A phenylalanine sits on a helix of this histidine kinase from the Bacteroidota/Chlorobiota group, with a glutamate one turn away and a beta strand alongside. A 70-residue minibinder was modelled against this site, pairing its first strand with the target's strand and laying its helix across the aromatic ring.

Target sequence: MSAIDRYYQLIQNEKILLTYKGSMDGETISFLVKLVEKSITEAGEKLAIRKKIVNILVESLQNILNYFAEESLDKSLENESFVVVTCTKQEYEITVGNYLSAQRMKTLKKRIDNVNIMSQEDLQKVYLDILENPKVSMSRGAGLGLIDMARRTQNKINYSFSPYDNDYVLFMMGMVINRVKDTVII

Starting binder: MKRLRGRFDRINIEIEPIYDPETGEVAYYVLEVSLYNFKPGKRRESLRVRRATYKEALERAMEFIEEAAR

The predicted pose of the binder on its target:
């Protein structure tokens, strides 16, 4: 399945609240966040969950922007970034995608896998260590953003790499935010 | 909470660069916006236009969504 087919397959379901495909910059991020926040606020979603969604959305989209600031890709590839926000009765999912140099795939996979094996206790400890000593993040192999997202969502980070050509892959990352915390199932 | 029930049930936005075959640079952007409301009697609203720059395309998307939300 090609990279572009993966995106269009994602946008075919009725759970979708928002899709965006295009370039990613600060103004675009601000706009997309406002759209999602307005939609879930108008739907009456709980403040705590709204804050989680906004935090995860900002962080995940900022990761795309930061990657392109550090790595110069072909402009045509940078313009093909995307986000899909879905909602079910139980959860939201924020899925972001961007092209990535194939040489970066192993390092990024290792970073996400390292975060995914951490307990919530480990995530909290590492998060506090990085806040007190920002230089620590360079030695741990995982950036503050990934740790903070796993900590806030309390879910593993979903991800995939889809071949594009010999030089590039499409990276997709999914973050799940649970909706049902106050409901007690007896 | 099940689905979002704001003004629109779903918002789709795409800003696609169209390249000049002679220069290889972006000639213009095509903006597509689709706004869905699944309530009875409501219709899909959509826009497909071109703009010279990404910023102009983004600004048009913001305007369209604000206008449709009024």
């Amino acid at each position: 399945m090609s990279a572009i087919d993966r995106y269009y397959q994602l946008i075919q379901n009725e759970k979708i609240l928002l899709t965006y495909k295009g370039s990613m910059d600060g103004e675009t991020i601000s706009f997309l966040v406002k759209l999602v926040e307005k939609s879930i606020t108008e739907a009456g979603e709980k403040l705590a969950i709204r804050k989680k969604i906004v935090n995860i959305l900002v962080e995940s989209l900022q990761n795309i922007l930061n990657y392109f600031a550090e790595e110069s890709l072909d402009k045509s590839l940078e313009n093909e970034s995307f986000v899909v926000v879905t909602c079910t009765k139980q959860e939201y999912e924020i899925t972001v995608g961007n092209y990535l140099s194939a040489q970066r795939m192993k390092t990024l996979k290792k970073r996400i896998d390292n975060v995914n094996i951490m307990s919530q206790e480990d995530l909290q400890k590492v998060y506090l260590d990085i806040l007190e000593n920002p230089k620590v993040s360079m030695s741990r192999g995982a950036g503050l953003g990934l740790i903070d997202m796993a900590r806030r969502t309390q879910n593993k980070i979903n991800y995939s790499f889809s071949p594009y050509d010999n030089d590039y892959v499409l990276f997709m990352m999914g973050m799940v935010i649970n909706r049902v915390k106050d409901t007690v199932i007896i | 909470m099940k689905r979002l029930r704001g003004r629109f049930d779903r918002i789709n936005i795409e800003i696609e660069p169209i390249y000049d075959p002679e220069t290889g640079e972006v000639a213009y952007y095509v903006l597509e916006v689709s706004l869905y409301n699944f309530k009875p009697g409501k219709r899909r609203e959509s826009l497909r236009v071109r703009r010279a720059t990404y910023k102009e395309a983004l600004e048009r998307a913001m305007e369209f969504i604000e206008e449709a939300a009024r």

All structures and binding outcomes here were predicted by computer, not measured. Each candidate was built from and compared with the parent, the best design at that point.

## Candidate 1: L4->F, E14->S, M62->L

The binder's loop residue L4 had no steady contact, its strand residue E14 hydrogen-bonded to target Y8 and salt-bridged target K21, and its helix residue M62 rested on target F31. Predicted engagement of the target waned, so the parent stayed.

F4 reached target K38 and L62 still met target F31, but S14 only grazed target K21. Losing the glutamate's polar contacts was a plausible cost.

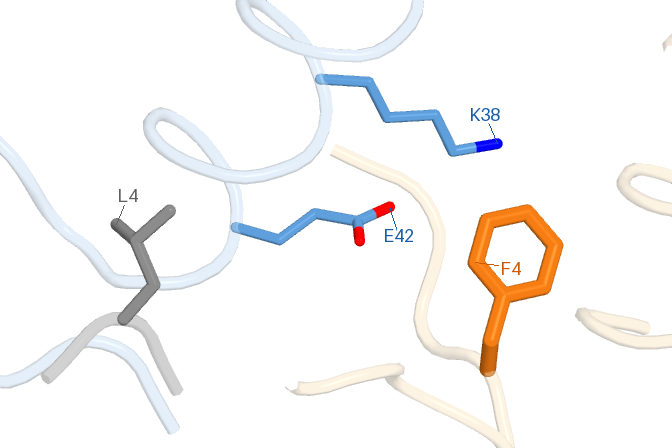
L4->F near target K38 and E42, with the old side chain gray, the new one orange and target residues blue. In every panel, a dashed line is a polar contact in that particular model; the discussion ignores those that don't recur across predictions.

## Candidate 2: M1->Q, R3->S, R7->G

Of these binder loop residues, only R7 brushed the target, at E42. Predicted affinity was roughly retained, and the parent was kept. Contacts hardly changed, suggesting that these side chains contributed little.

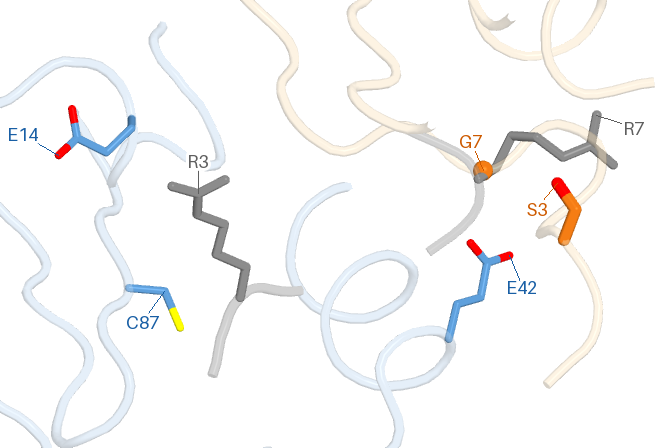
R7->G and R3->S with target E14, E42 and C87.

## Candidate 3: L4->Y, R7->A, K55->F

Binder L4 and R7 offered little contact, while K55, on the binder's helix, formed a salt bridge with target E27. Together, the mutations severely impaired predicted binding and were dropped.

Neither new loop residue held a contact. F55 lay against target E27 without balancing its charge, a possible penalty, and contacts with target S23, S76 and N79 disappeared elsewhere.

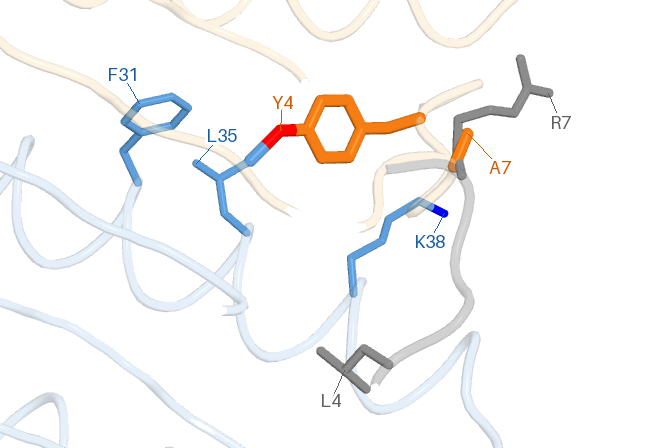
L4->Y and R7->A with target F31, L35 and K38.

## Candidate 4: R10->E, N12->R, P40->T

On the binder's strand, R10 touched target I16 and hydrogen-bonded to the backbone of target N13, while N12 bonded to target T19. Binder P40, in a loop, had no steady partner. The computed call was worse, and the parent stood.

E10 and R12 still touched target I16 and T19, but both hydrogen bonds vanished and the pose shifted. Those bonds may have helped align the strand.

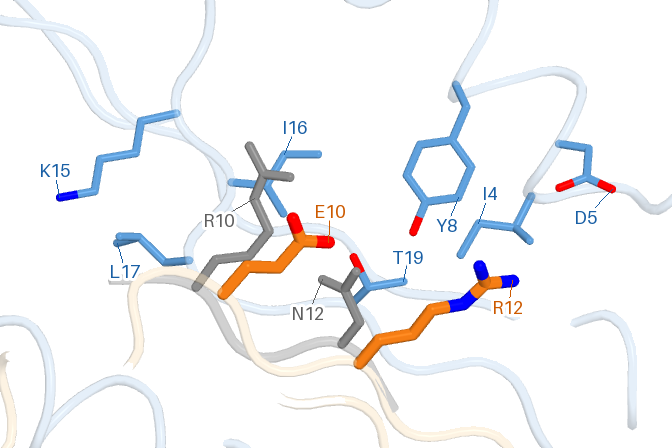
R10->E and N12->R with target residues including I16, L17 and T19.

## Candidate 5: L4->F, R10->T, I15->V

Binder L4 was unengaged and R10 met target N13 and I16. Along the same strand, I15 leaned on target Y20 and paired backbones with target K21. Modelled engagement weakened, and nothing was carried forward.

T10 found a hydrogen bond to the backbone of target I16, and F4 made no lasting contact. In a shifted pose, V15 kept its backbone pairing but lost target Y20, perhaps because valine was too short.

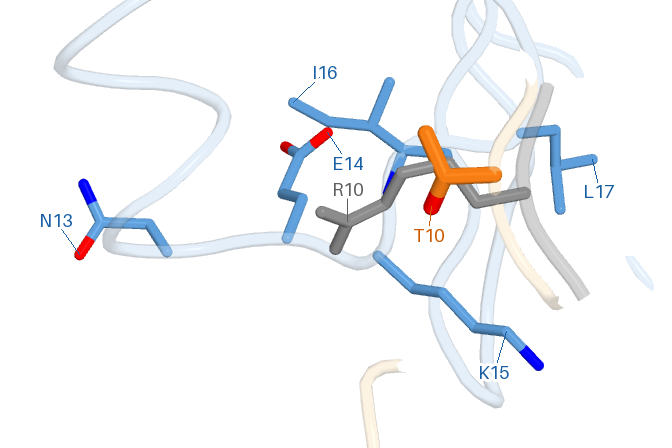
R10->T beside target N13 through L17.

## Candidate 6: M62->K

M62, on the binder's helix, lay against target F31. Predicted affinity improved, making this candidate the new parent.

K62 kept that contact and added a salt bridge to target E27. Lysine probably suited the spot because its hydrocarbon stem could cover the ring while its charged tip reached the glutamate.

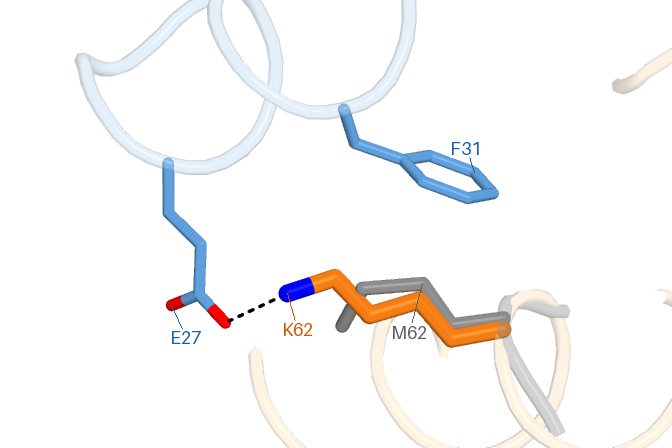
M62->K with target E27 and F31.

## Candidate 7: R7->P, Y54->I, I65->Q

Binder R7 skimmed target E42 and A43. On the binder's helix, Y54 hydrogen-bonded to target Y20, T28 and the S23 backbone, and I65 covered target F31 and L35. The trio greatly impaired predicted binding and was discarded.

P7 and Q65 held no contacts, and I54 scarcely reached the target. The pose moved, and binder K62 left target F31. Lost packing at both helix positions was a likely cause.

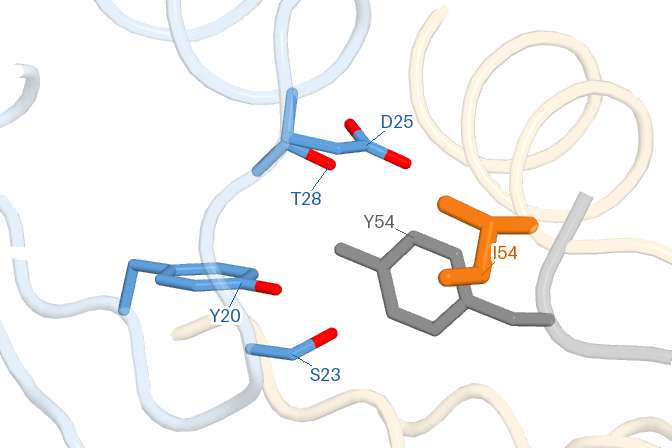
Y54->I with target Y20, S23, D25 and T28.

## Candidate 8: M1->G

The binder's first residue had no stable contact. The computed call was no real difference, so the parent remained. G1 was equally detached, as expected for a terminus outside the interface.

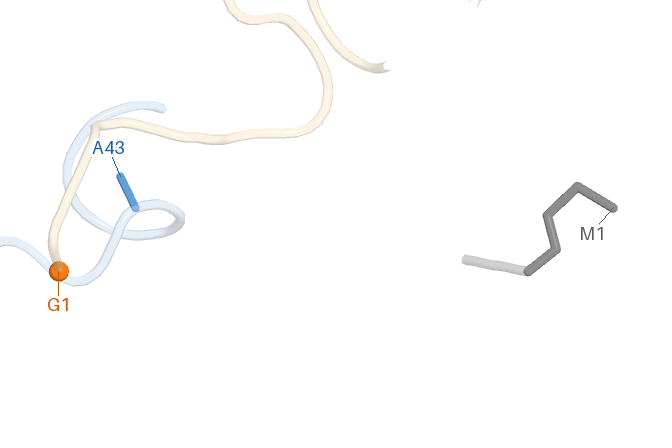
M1->G with target A43.

## Candidate 9: Y19->H

Y19, on the binder's first strand, touched target S76 and hydrogen-bonded to target N79. Predicted engagement persisted about unchanged, and the mutation was not adopted. H19 gave up both contacts and merely brushed target K75, suggesting that they were dispensable.

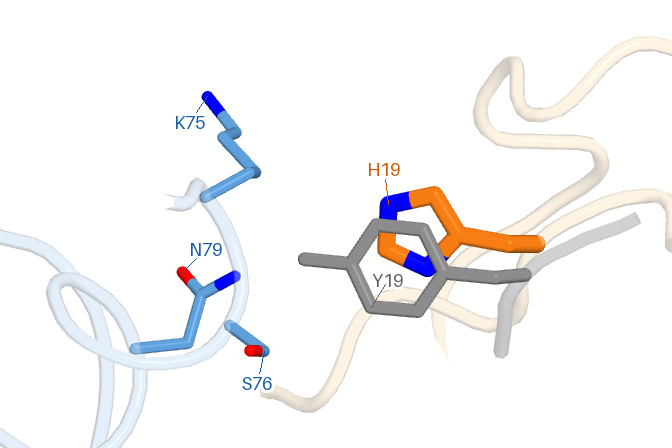
Y19->H with target K75, S76 and N79.

## Candidate 10: L58->N

L58, on the binder's helix, nestled among target E27, T28 and F31. Predicted affinity fell far below the parent's, so leucine stayed.

N58 hydrogen-bonded to target T28 but lost the packing. Binder I13 also lost target F31, and binder I15 lost target Y20. A polar side chain apparently could not replace this hydrophobic anchor, even with a new salt bridge between binder E16 and target K21.

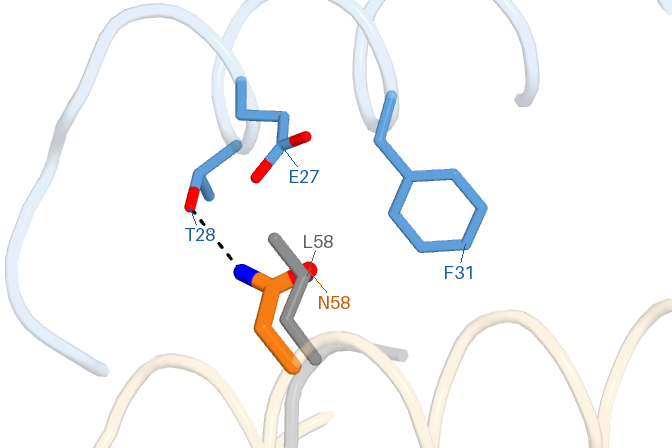
L58->N with target E27, T28 and F31.

## Candidate 11: R10->K, I11->T, L58->V

Binder R10 bonded to the backbones of target N13 and I16, its strand neighbour I11 touched target L18 and L35, and L58 sat against the target's helix. These mutations sharply impaired modelled binding and were set aside.

K10 lost the hydrogen bonds, T11 kept its backbone pairing but lost target L35, and V58 only grazed target T28. Shortening the leucine plausibly hurt again, though its share was not isolated.

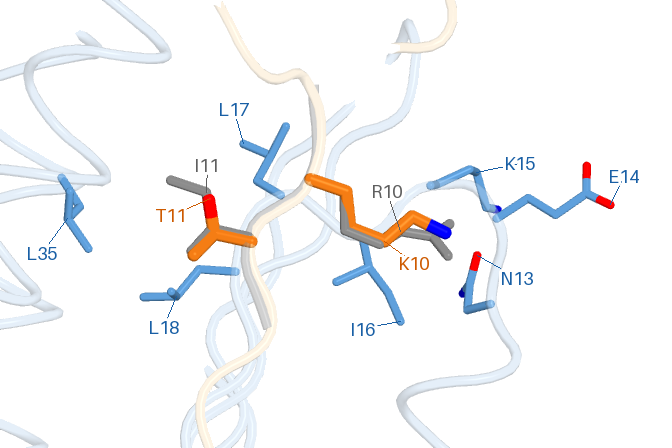
R10->K and I11->T with target residues including N13, I16, L18 and L35.

## Candidate 12: N12->S, I15->D, Y54->H

Binder N12 bonded to target T19, I15 rested on target Y20, and Y54 linked target Y20, S23 and T28. The predicted verdict was worse, leaving the parent in place.

S12 kept its bond, and H54 bonded to target Y20 and D25. However, D15 lost the contact with target Y20, and binder E14 lost its salt bridge. Aspartate was probably a poor partner for the aromatic ring.

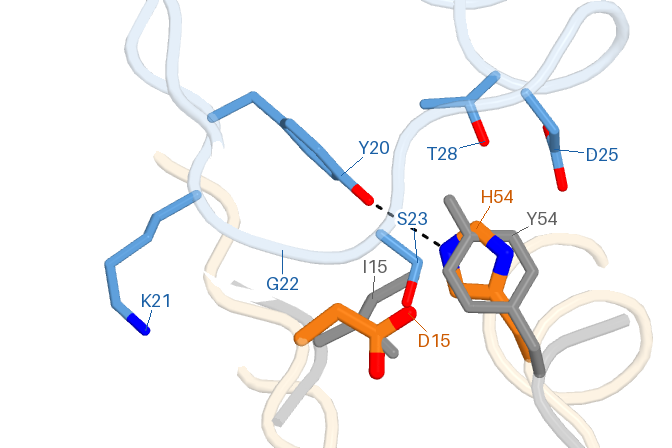
Y54->H and I15->D with target residues including Y20, K21 and D25.

## Candidate 13: R7->Q, R10->A, K55->E

In this parent, binder R7 brushed target E42 and A43, R10 held target N13 and I16, and K55 only skimmed target E27. Predicted engagement waned steeply, and the parent was kept.

Q7 made no steady contact, A10 lost the hydrogen bonds, and E55 sat near target D25. Charge repulsion may have compounded a looser strand.

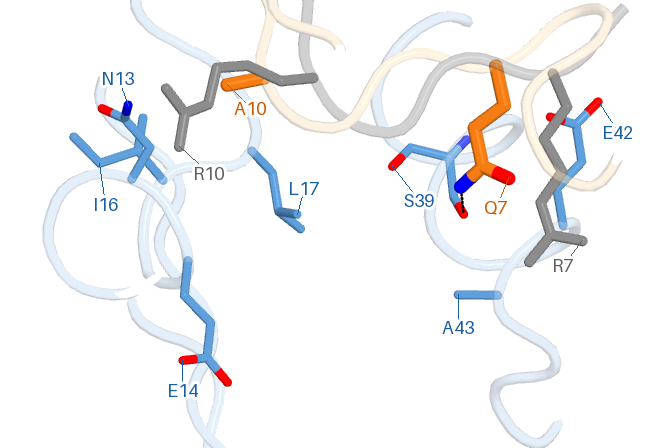
R10->A and R7->Q with target residues including N13, I16 and E42.

## Candidate 14: I13->A, E14->L, K62->H

The binder's strand residue I13 paired with the backbone of target T19 and K21 and touched target Y20 and F31. Binder E14 and K62 salt-bridged target K21 and E27, respectively. Predicted affinity diminished drastically, and the mutations were dropped.

No reliable bound arrangement emerged, so new contacts could not be read. Removing central packing along with both bridges may have been too much.

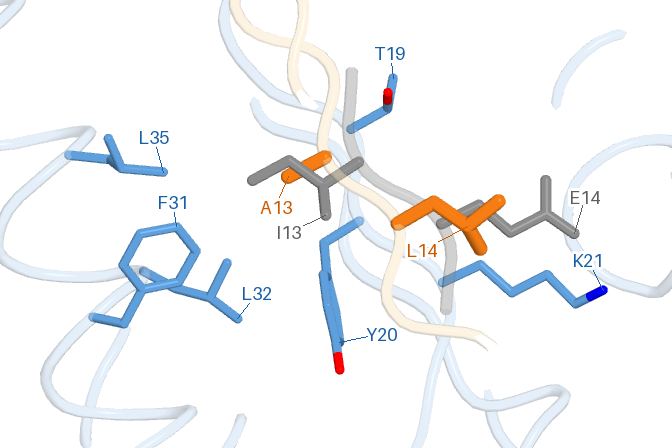
I13->A and E14->L with target residues including Y20, K21 and F31.

## Candidate 15: R10->A, I11->L, Y19->Q

Binder R10 engaged target N13 and I16, I11 lay on target L18 and L35, and Y19 met target S76 and N79. The combination heavily impaired predicted binding and was not kept.

A10 and Q19 made only glancing contacts, L11 lost target L18, and binder I13 slipped off target F31. Since binder position 19 had tolerated histidine, the other two mutations were likelier culprits.

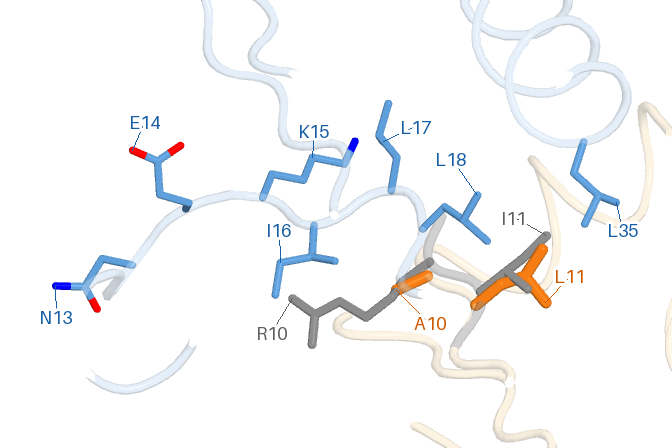
I11->L and R10->A with target residues including I16, L18 and L35.

## Candidate 16: N12->D, D20->S, Y54->F

Binder N12 bonded to target T19, the loop residue D20 had no steady partner, and Y54 hydrogen-bonded to target Y20, S23 and T28. The computed call was better, and all three mutations were carried forward.

D12 kept its bond and S20 stayed unengaged. F54 still rested on target S23 without the tyrosine's hydrogen bonds, while binder R10 traded its backbone bonds for the side chain of target N13. These contacts did not clearly explain the gain, and no single mutation could be credited.

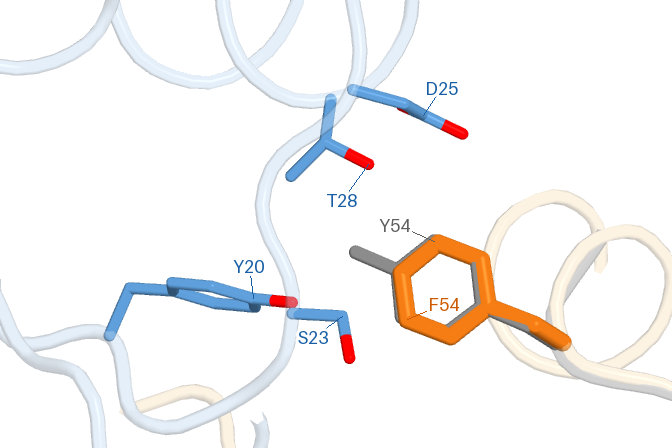
Y54->F with target Y20, S23, D25 and T28.

## What this target wants

Candidate 16 was the best design overall, carrying N12->D, D20->S, Y54->F and M62->K. It was predicted to bind better than the start, with a confidently modelled interface.

Final binder: MKRLRGRFDRIDIEIEPIYSPETGEVAYYVLEVSLYNFKPGKRRESLRVRRATFKEALERAKEFIEEAAR

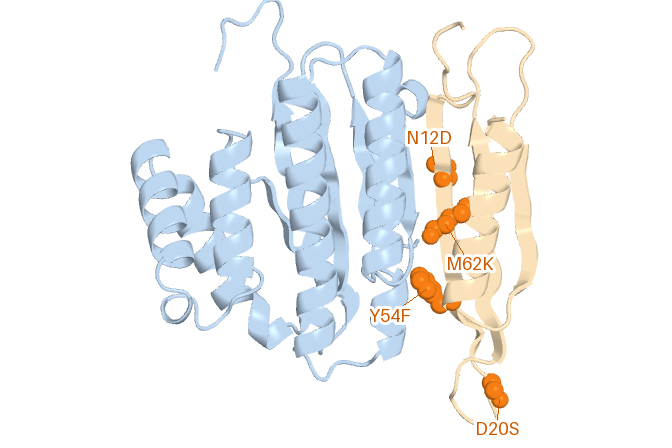
The final complex, with the target pale blue, the binder pale orange and side chains that differ from the start as orange spheres.

The predictions favored a binder strand paired with target L17, T19 and K21, with isoleucines at binder positions 11, 13 and 15 covering target L18, Y20 and L35. Around them, they favored a hydrogen-bonding arginine at 10, a short polar residue at 12, and glutamate at 14 facing target K21.

On the binder's helix, they favored an aromatic ring at 54, with no need for a hydroxyl, and L58 and I65 against target F31. The clearest single gain came from lysine at 62, serving both target F31 and E27.

Binder positions 1, 3, 7 and 19 tolerated some change. The predictions argued most directly against a small polar residue at 58 and, from combined mutations only, against shrinking the isoleucines, replacing R10 or E14, or putting an acid at 55 near target D25.